# Mutating an antibody Fv at its interface with a YdhR family protein

Target, a bacterial YdhR family protein: MAQKLVQINFHYAIPKQQLQAGTDEALALIQQAPGLIWKIWIYNDQDKIAGGIYLFENEDTARAYANGPVVASLKNSPVFSDFNVRLFDIMREQSQATHAYLGGSFPH

Starting Fv: VH: EVKLQESGGGLVQPGGSMKLSCVASGFTFSSHYMSWVRQSPEKGLEWVAEIGTKLQSYATHYAESVKGKFIISRDDSKSRLYLQMNSLRAEDTGIYYCVLLSFFEYNMDYWGQGTSVTVSS VL: DIQLTQSPAFMAASPGEKVTITCSVSSSDISIYVHWYQQKSETSPKPWIYGTSRLASGVPVRFSGSGSGTSYSLTISSMEAEDAATYYCQQLDELPYTFGGGTKLEIK

Structure prediction before any mutation:
Amino acid sequence: MAQKLVQINFHYAIPKQQLQAGTDEALALIQQAPGLIWKIWIYNDQDKIAGGIYLFENEDTARAYANGPVVASLKNSPVFSDFNVRLFDIMREQSQATHAYLGGSFPH
Amino acid sequence: EVKLQESGGGLVQPGGSMKLSCVASGFTFSSHYMSWVRQSPEKGLEWVAEIGTKLQSYATHYAESVKGKFIISRDDSKSRLYLQMNSLRAEDTGIYYCVLLSFFEYNMDYWGQGTSVTVSS
Amino acid sequence: DIQLTQSPAFMAASPGEKVTITCSVSSSDISIYVHWYQQKSETSPKPWIYGTSRLASGVPVRFSGSGSGTSYSLTISSMEAEDAATYYCQQLDELPYTFGGGTKLEIK
């Protein structure tokens, strides 16, 4: 099954310190997301845009997250708005050639 | 259900010290910034101090009126928040509330019942 | 620092009257979020209105919040005896977090 990337962006109408507090709250929940390989947490405090780039094991886990309770909680917050949630296929050869870590299953 | 319970208040003489405690339950304490807010008849509600999570190296912030006198701390293994208050003065008299601010999981803040601190000569 | 000024400091209203409590914000560069608390005698403040206009759980629909820029308000469309309380506004947009001075609302 092909890996899938989720990109989420949203506007935050709070100071960066409170955004940080919110991401600390979310960390344990996102660490438990089924099929998540890694997340890059991103923000631009000048434009007040935050979000993440998520690598999932497959499309099913990516869609479940995008439509799941963590994203729903973000959308219900009074201080976040202008959500953009997109799923992407990965150009694997180019990504690996430019040293992207795409993870995968590890022996146990 | 989120529960916050303060303790450790009472009567103290000016110049004295006192340590407040707050026991938390019903949420993942270690994932949340925690605060103290106080209330007095003269000044109303006043934010006192804030402490971040381990991820933020337990960063602290204080109101100017208490900087250098009060020390906020936490013990995540016991789900407890603390406020060490030193060099107390009459203007520090009030009810002290343990406050949880949650923007992500709960989208609201929660307040304890408060503990009364009286500084009188 | 962002300073919040509530008015009036005291008021009384008869059952059925419309009540408006205002919160003026010292900063005018951008809109902030203003939060409202209800406090009754010998109890802790209760969250009442979040993010300027979102009612907290269990708050009667006769309450509303609005505002932008430097002027925010809490409105009760029809006063009831149980609404007698002190109301506080708060900002969480920047440290130090600040509260308004309170409005004590009594029933006539």

The site consists of two helical stretches of the target, roughly Gln18 to Leu29 and Val70 to Asn76, plus the loops at Ala13 to Pro15 and Ser77 to Val79. Numbering is sequential along each chain and follows no antibody scheme. Antibody residues are labelled VH or VL, and unlabelled residues belong to the target.

All structures and binding changes here are computed, with none measured in the lab. Each mutant is built on the best design so far and compared with it.

## CDR-H3 and CDR-H2 along the helices

The first mutant is VH Phe104Ser/VL Leu92His. VH Phe104, in CDR-H3, lies against Gly22, Glu25, Ala26, Val70 and Leu74, and its backbone hydrogen-bonds to Glu25. VL Leu92, in CDR-L3, only grazes Pro15 and Gln18. The model rates this mutant less likely to bind and cannot place it reliably. Serine probably leaves a hydrophobic surface between the helices uncovered, though the histidine could contribute.

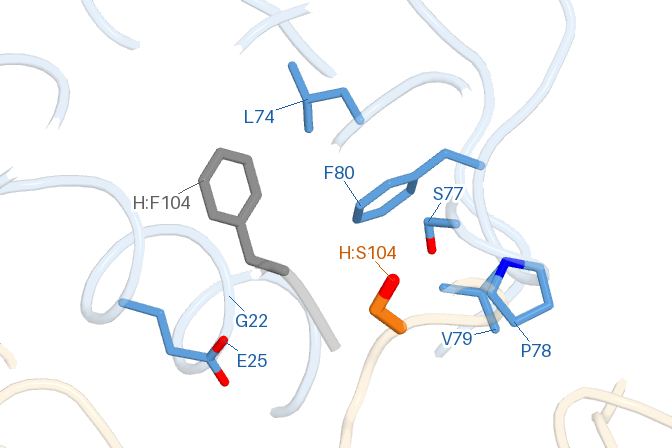
VH Phe104Ser laid onto the earlier design's pose near Gly22, Glu25 and Leu74, with the old side chain gray, the new one orange and target residues blue. The close-ups each come from a single predicted structure, whose polar contacts are dashed; some don't hold up in repeat predictions, and the text doesn't count them.

VH Thr53Gly/Gln56Arg changes CDR-H2, where the threonine hydrogen-bonds to Asp24 and the glutamine rests on Gln20. By the model, the pair is more likely to bind, and both mutations are carried forward. VH Gly53 has no stable contact, but VH Arg56 packs against Gln20, hydrogen-bonds to it and forms a salt bridge with Asp24. A long, positive side chain reaching that carboxylate is a plausible source of the gain, although the mutations are not separated.

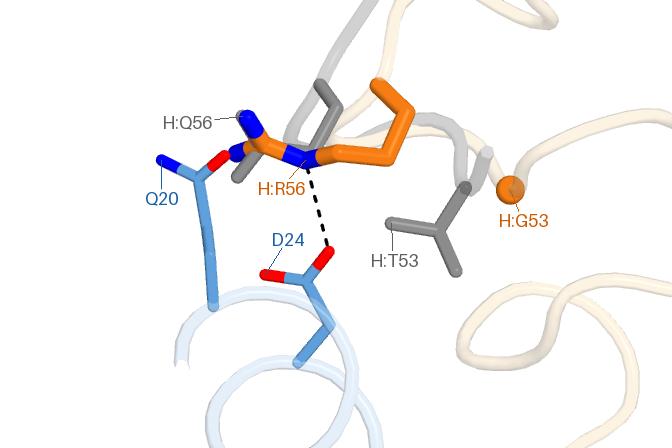
VH Thr53Gly/Gln56Arg beside Gln20 and Asp24.

VH Phe103Ser/Phe104Ile replaces adjacent rings in CDR-H3. VH Phe103 covers Gln18 and Ala21, VH Phe104 spans the two helices, and both bond to Glu25 through their backbone. Binding becomes far less likely in the prediction, with no dependable pose. Isoleucine is hydrophobic, but together with serine it presumably cannot fill the space the rings occupy.

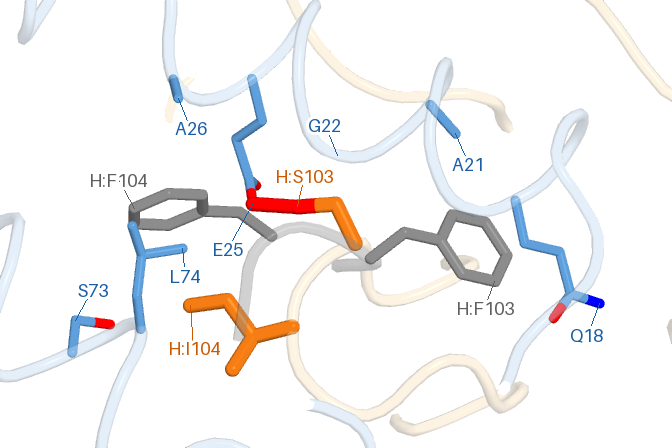
VH Phe103Ser/Phe104Ile with Gln18, Ala21, Glu25 and Leu74.

In VH Ser31Tyr/Phe103His, the CDR-H1 serine being replaced just brushes Asp24 and Glu25, while the phenylalanine sits on Gln18 and Ala21. The model finds this mutant much less likely to bind and settles on no clear pose. The smaller, more polar histidine may pack poorly, or the tyrosine may crowd the helix.

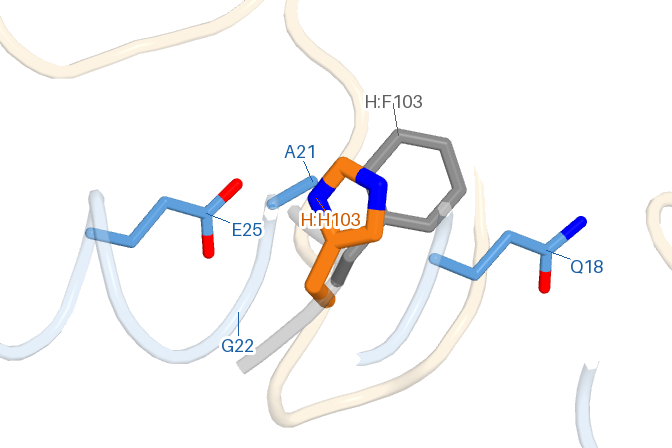
VH Phe103His near Gln18, Ala21, Gly22 and Glu25.

## VH 103 and the flanking light-chain loops

VH Phe103Leu/VL Tyr33Leu exchanges the same phenylalanine along with a CDR-L1 tyrosine that packs on Ala13 and Val79. The result is less likely to bind, by the model. VL Leu33 keeps the tyrosine's partners. VH Leu103 moves from Gln18 and Ala21 to Gly22, which VH Phe104 stops touching, and its backbone bonds to Glu25 and Ser77. The leucines seem to preserve the pose while fitting it less well.

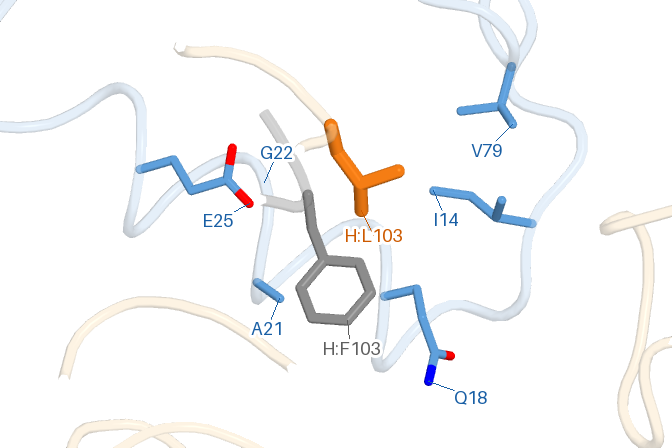
VH Phe103Leu among Gln18, Ala21, Gly22 and Glu25.

Next comes VH Arg56Gln/VL Arg54Leu. VH Arg56 engages Gln20 and Asp24, while VL Arg54, in CDR-L2, lies on Pro78 and hydrogen-bonds to Asn76, including its backbone. The predicted chance of binding falls sharply, and the pose becomes uncertain. Glutamine cannot form a salt bridge and leucine's side chain cannot donate hydrogen bonds, so polar anchors are probably lost on both sides of the site.

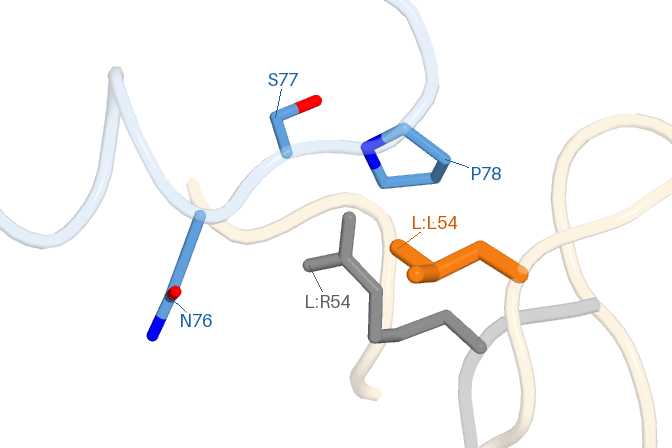
VL Arg54Leu beside Asn76, Ser77 and Pro78.

VH Tyr33Ile/Phe103Gln swaps two aromatics that both touch Ala21, the first from CDR-H1 and the second also reaching Gln18. The model considers it far less likely to bind and offers no trustworthy placement. A small alanine leaves room for broad rings against the helix, and these replacements may cover it poorly. Their separate effects are unknown.

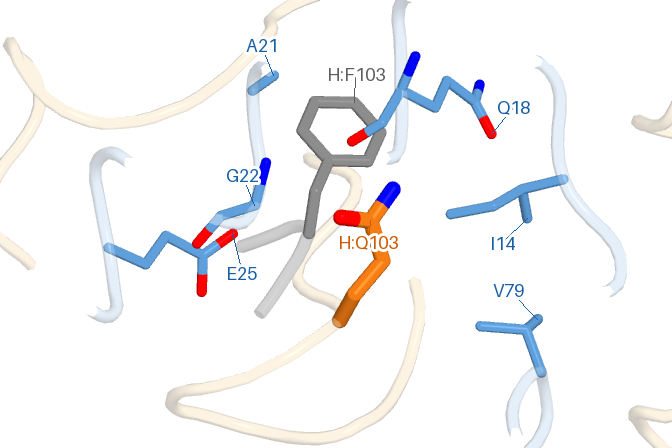
VH Phe103Gln near Gln18, Ala21 and Glu25.

VL Tyr33Phe/Asp93Glu alters the tyrosine on Ala13 and Val79 and a CDR-L3 aspartate that skims Pro15 and Gln18. This mutant is predicted to be more likely to bind, so it becomes the best design so far. VL Phe33 adds Ile14 and Pro78 to its contacts, and VL Glu93 packs on Pro15. Dropping the hydroxyl may let the ring settle into this nonpolar patch, while the extra methylene gives glutamate more reach. Either or both could be responsible.

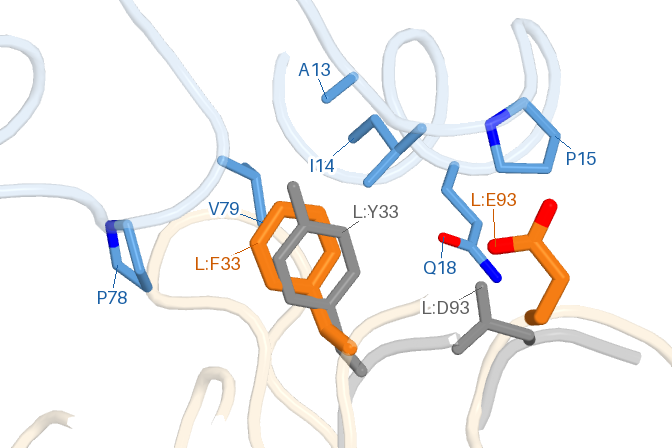
VL Tyr33Phe/Asp93Glu with Ala13, Ile14, Pro15, Pro78 and Val79.

## CDR-H3 and the helix face around Asp24

VH Phe104Thr is a single mutation of the ring now resting on Glu25, Ala26, Ser73 and Leu74. By the model it is far less likely to bind, and no reliable pose emerges. Here the loss belongs to one position. Threonine is probably too short and polar to bridge the helices, which fits the earlier mutants containing serine or isoleucine there.

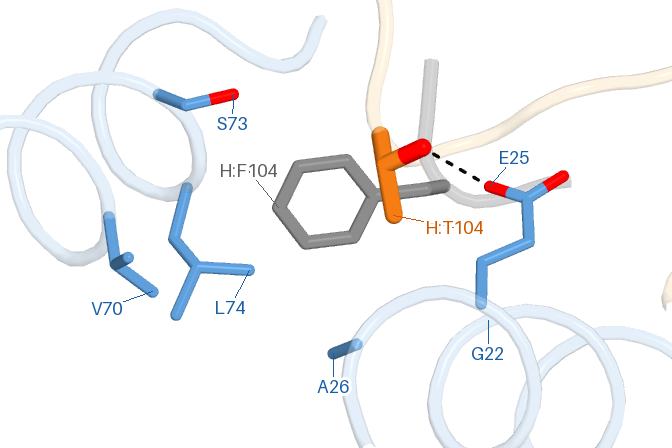
VH Phe104Thr near Glu25, Ala26, Ser73 and Leu74.

VH Phe103Pro/Tyr106Gln replaces the ring on Gln18 and Ala21, plus a CDR-H3 tyrosine that packs on Ile14 and Val79 and hydrogen-bonds to Gln18. Modelled binding is much less likely, again without a settled pose. Proline lacks a backbone NH to offer Glu25, and glutamine gives up aromatic packing, so there are two plausible causes.

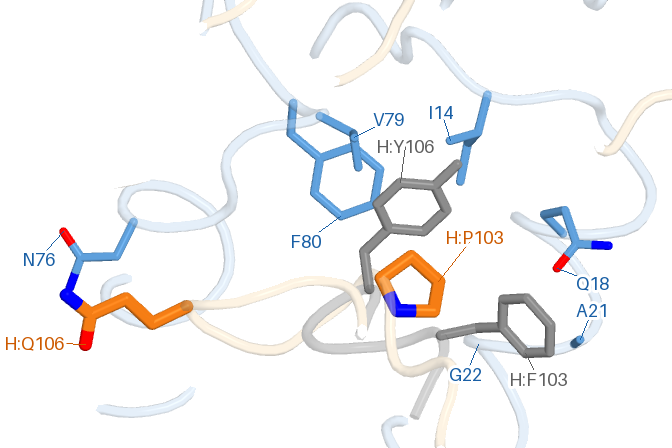
VH Phe103Pro/Tyr106Gln with Ile14, Gln18, Ala21 and Val79.

VH Gly53Val/Asn107Ser changes positions in CDR-H2 and CDR-H3 that have no lasting contact with the target. The model judges the mutant more likely to bind, and both mutations stay. VH Val53 packs on Asp24, while VH Ser107 still makes no steady contact. VH Tyr33 gains packing and a hydrogen bond with Asp24, and VH Phe104 reaches Leu29. In exchange, VH Leu55 leaves Asp24, VH Ser102 loses its bond to Glu25, and VH Phe104 stops packing on Glu25. Valine may seat the helix better, but serine could also act indirectly through the loop's shape.

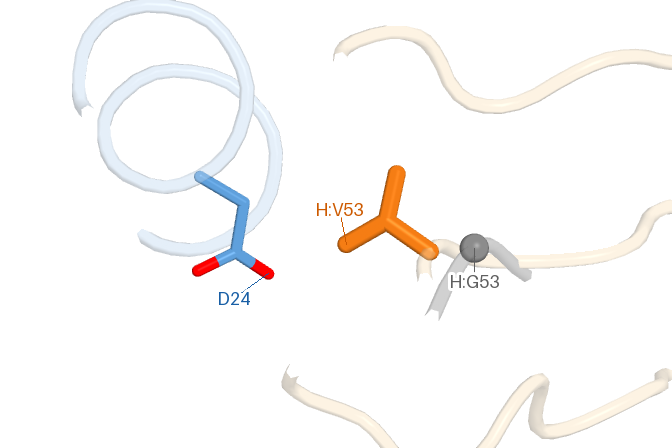
VH Gly53Val beside Asp24.

VH Phe103Arg replaces a ring that now lies on Gly22 and Glu25, with its backbone bonded to Glu25. This mutant is more likely to bind according to the model, and is the new best design so far. VH Arg103 keeps the backbone bond, packs on Ala21 and hydrogen-bonds to Gln18, while VH Tyr106 trades Ile14 for Pro78. Arginine's long stem apparently supplies packing while its tip finds a polar partner. So this position need not be aromatic, at least in this background, and the earlier replacements may have lacked reach.

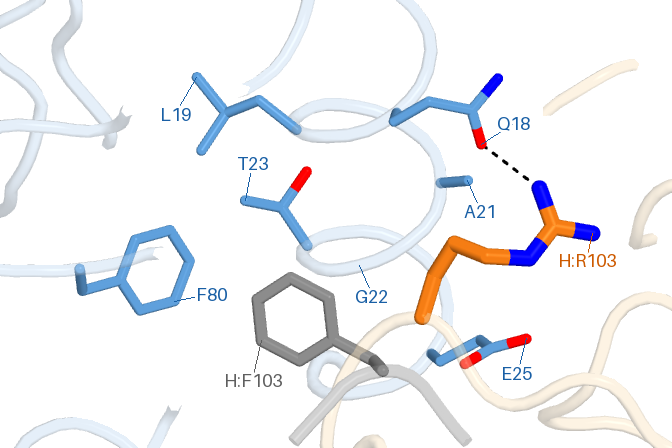
VH Phe103Arg with Gln18, Ala21, Gly22 and Glu25.

## The rim of the interface

VH Leu101Phe/VL Ser31Asp involves a CDR-H3 leucine in glancing contact with Glu25 and a CDR-L1 serine just touching Ala13. The predicted likelihood of binding is about the same, and the mutations are not kept. VH Phe101 remains marginal and VL Asp31 has no stable partner. Elsewhere, VH Arg103 packs on Glu25, the VH Glu105 backbone bonds to Ser77, and VH Tyr106 regains Ile14. The contacts do not explain why these additions bring no benefit.

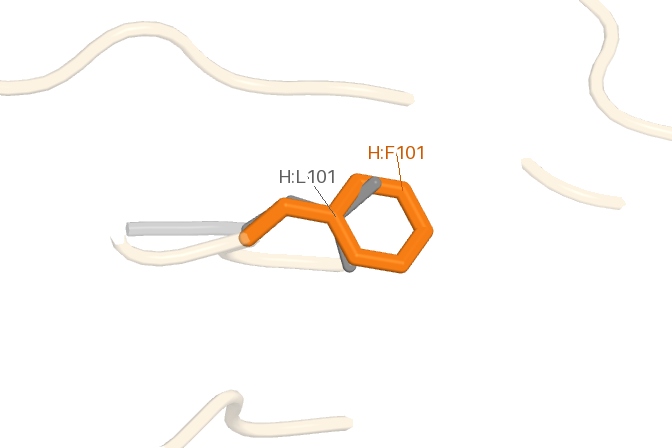
VH Leu101Phe, with no target residue close enough to be drawn.

VL Leu95Tyr enlarges a CDR-L3 residue that currently has no steady contact. The model sees essentially no change in how likely binding is, so leucine stays. The tyrosine only brushes Gln17, and VH Arg56 loses its hydrogen bond to Gln20. This position seems too peripheral for added bulk to matter much.

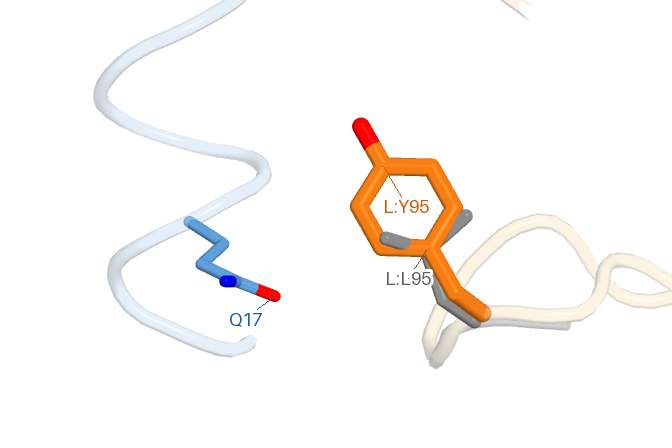
VL Leu95Tyr near Gln17.

## Contacts with Asp24, Glu25 and Pro78

VH Arg56Thr/VL Tyr50Glu changes the arginine on Gln20 and Asp24 and a framework tyrosine that packs on Pro78. The model makes this combination less likely to bind. VH Thr56 hardly reaches Asp24, VL Glu50 hardly reaches Pro78, and VL Phe33 also loses Pro78, although VH Leu55 picks up Leu27. The missing salt bridge and the poorer cover of the proline are both reasonable explanations.

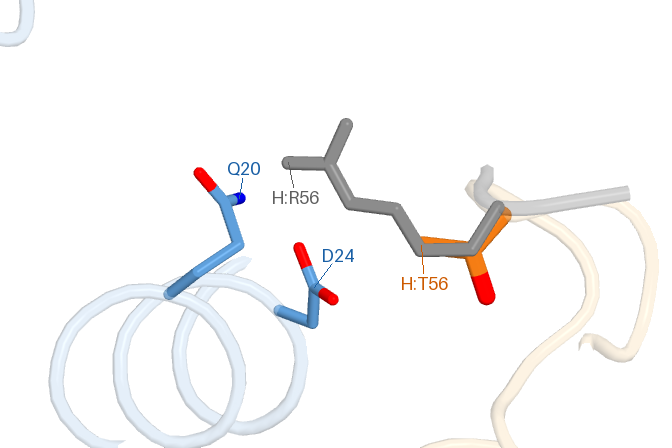
VH Arg56Thr beside Gln20 and Asp24.

In VH Ser102Thr/Arg103Pro, the serine is in slight contact with Glu25, and the arginine engages Gln18, Ala21 and, through its backbone, Glu25. Binding is predicted to be less likely. The pose shifts, with VH Pro103 on Gln18, Ala21 and Gly22 and VH Thr102 making no stable contact. Backbone bonds to Glu25 disappear at VH 33, 103 and 104, as does the bond from VH Arg56 to Gln20. New contacts from VH His32 to Glu25 and from VH Phe104 to Ile14 and Leu19 do not appear to compensate. Proline probably disrupts the backbone arrangement around Glu25, though it is never tested alone.

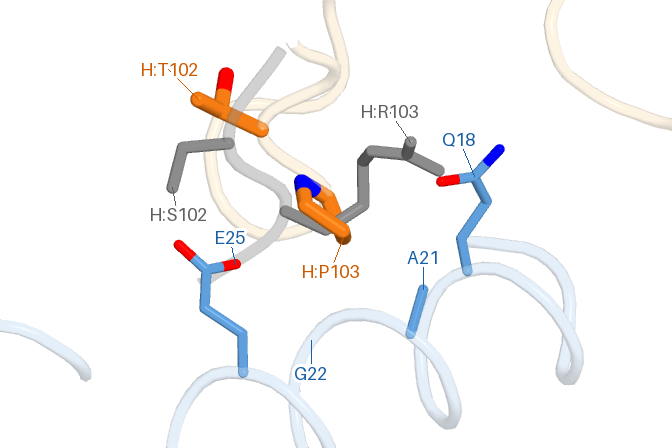
VH Ser102Thr/Arg103Pro with Gln18, Ala21, Gly22 and Glu25.

VH Tyr33Lys/VL Arg54Thr takes on both sides of the site. VH Tyr33 packs on Ala21 and Asp24, hydrogen-bonds to Asp24 and bonds to Glu25 through its backbone. VL Arg54 holds the Asn76 backbone and lies on Pro78. The mutant is far less likely to bind, by the model, and its placement is unresolved. Lysine might seem suited to the acidic helix, but it lacks the ring's flat surface, and threonine is probably too short to reach Asn76.

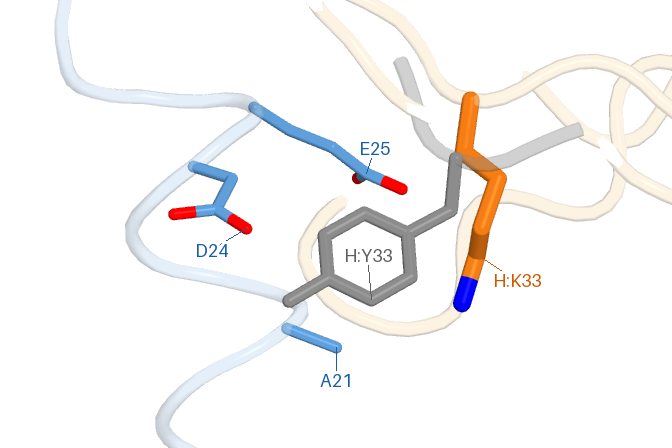
VH Tyr33Lys near Ala21, Asp24 and Glu25.

VH Tyr33Met changes that tyrosine on Ala21, Asp24 and Glu25 by itself. The modelled chance of binding drops steeply, and methionine retains only a faint contact with Ala21. Hydrophobic bulk alone seems insufficient: the position probably needs the ring, its hydroxyl or both, consistent with the mutants containing isoleucine and lysine there.

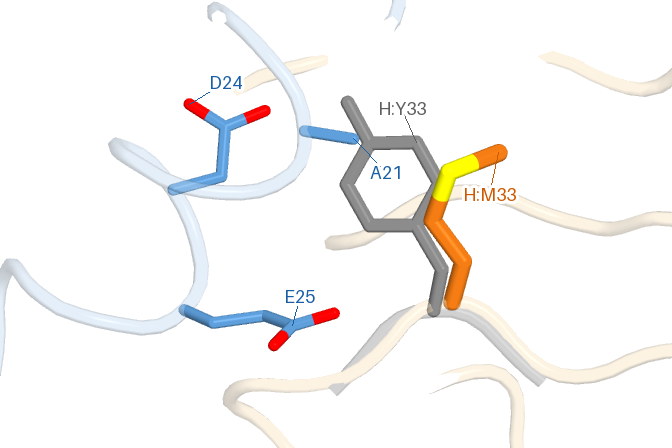
VH Tyr33Met near Ala21, Asp24 and Glu25.

## What the target wants

The best design overall carries VH Thr53Val/Gln56Arg/Phe103Arg/Asn107Ser and VL Tyr33Phe/Asp93Glu. The model predicts its interface with confidence and rates it far more likely to bind than the starting Fv.

Final Fv: VH: EVKLQESGGGLVQPGGSMKLSCVASGFTFSSHYMSWVRQSPEKGLEWVAEIGVKLRSYATHYAESVKGKFIISRDDSKSRLYLQMNSLRAEDTGIYYCVLLSRFEYSMDYWGQGTSVTVSS VL: DIQLTQSPAFMAASPGEKVTITCSVSSSDISIFVHWYQQKSETSPKPWIYGTSRLASGVPVRFSGSGSGTSYSLTISSMEAEDAATYYCQQLEELPYTFGGGTKLEIK

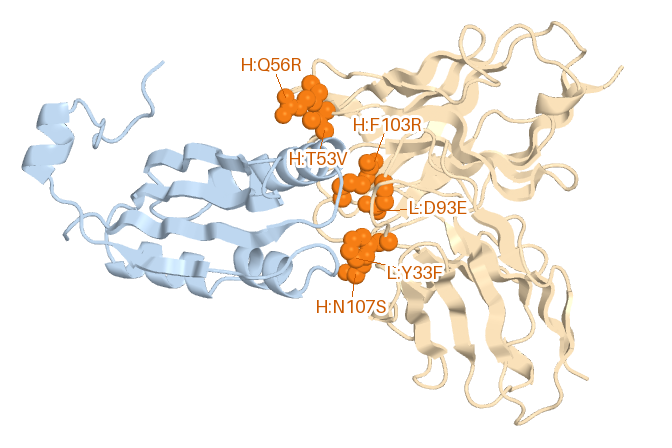
The final complex, with the target pale blue, the Fv pale orange and side chains that differ from the start as orange spheres.

The predictions favor a large hydrophobic ring at VH 104, bridging the helices at Ala26, Leu29 and Leu74, and tyrosine at VH 33, covering Ala21 and bonding to Asp24. At VH 103 they prefer arginine, which packs on Ala21, reaches Gln18 and keeps a backbone bond to Glu25. Single mutations support all three choices.

Evidence from paired mutations points to arginine at VH 56 for Gln20 and Asp24, with valine at VH 53 packing alongside. The nonpolar loop patch around Ala13, Ile14, Pro78 and Val79 appears to suit aromatics at VL 33, VL 50 and VH 106. VL Arg54 holds the Asn76 backbone, and VL Glu93 reaches Pro15.

The predictions argue against smaller side chains at VH 104, nonaromatic ones at VH 33, proline at VH 103, and shortening the arginines at VH 56 and VL 54. Extra bulk at rim positions such as VH 101 and VL 95 brings no predicted gain.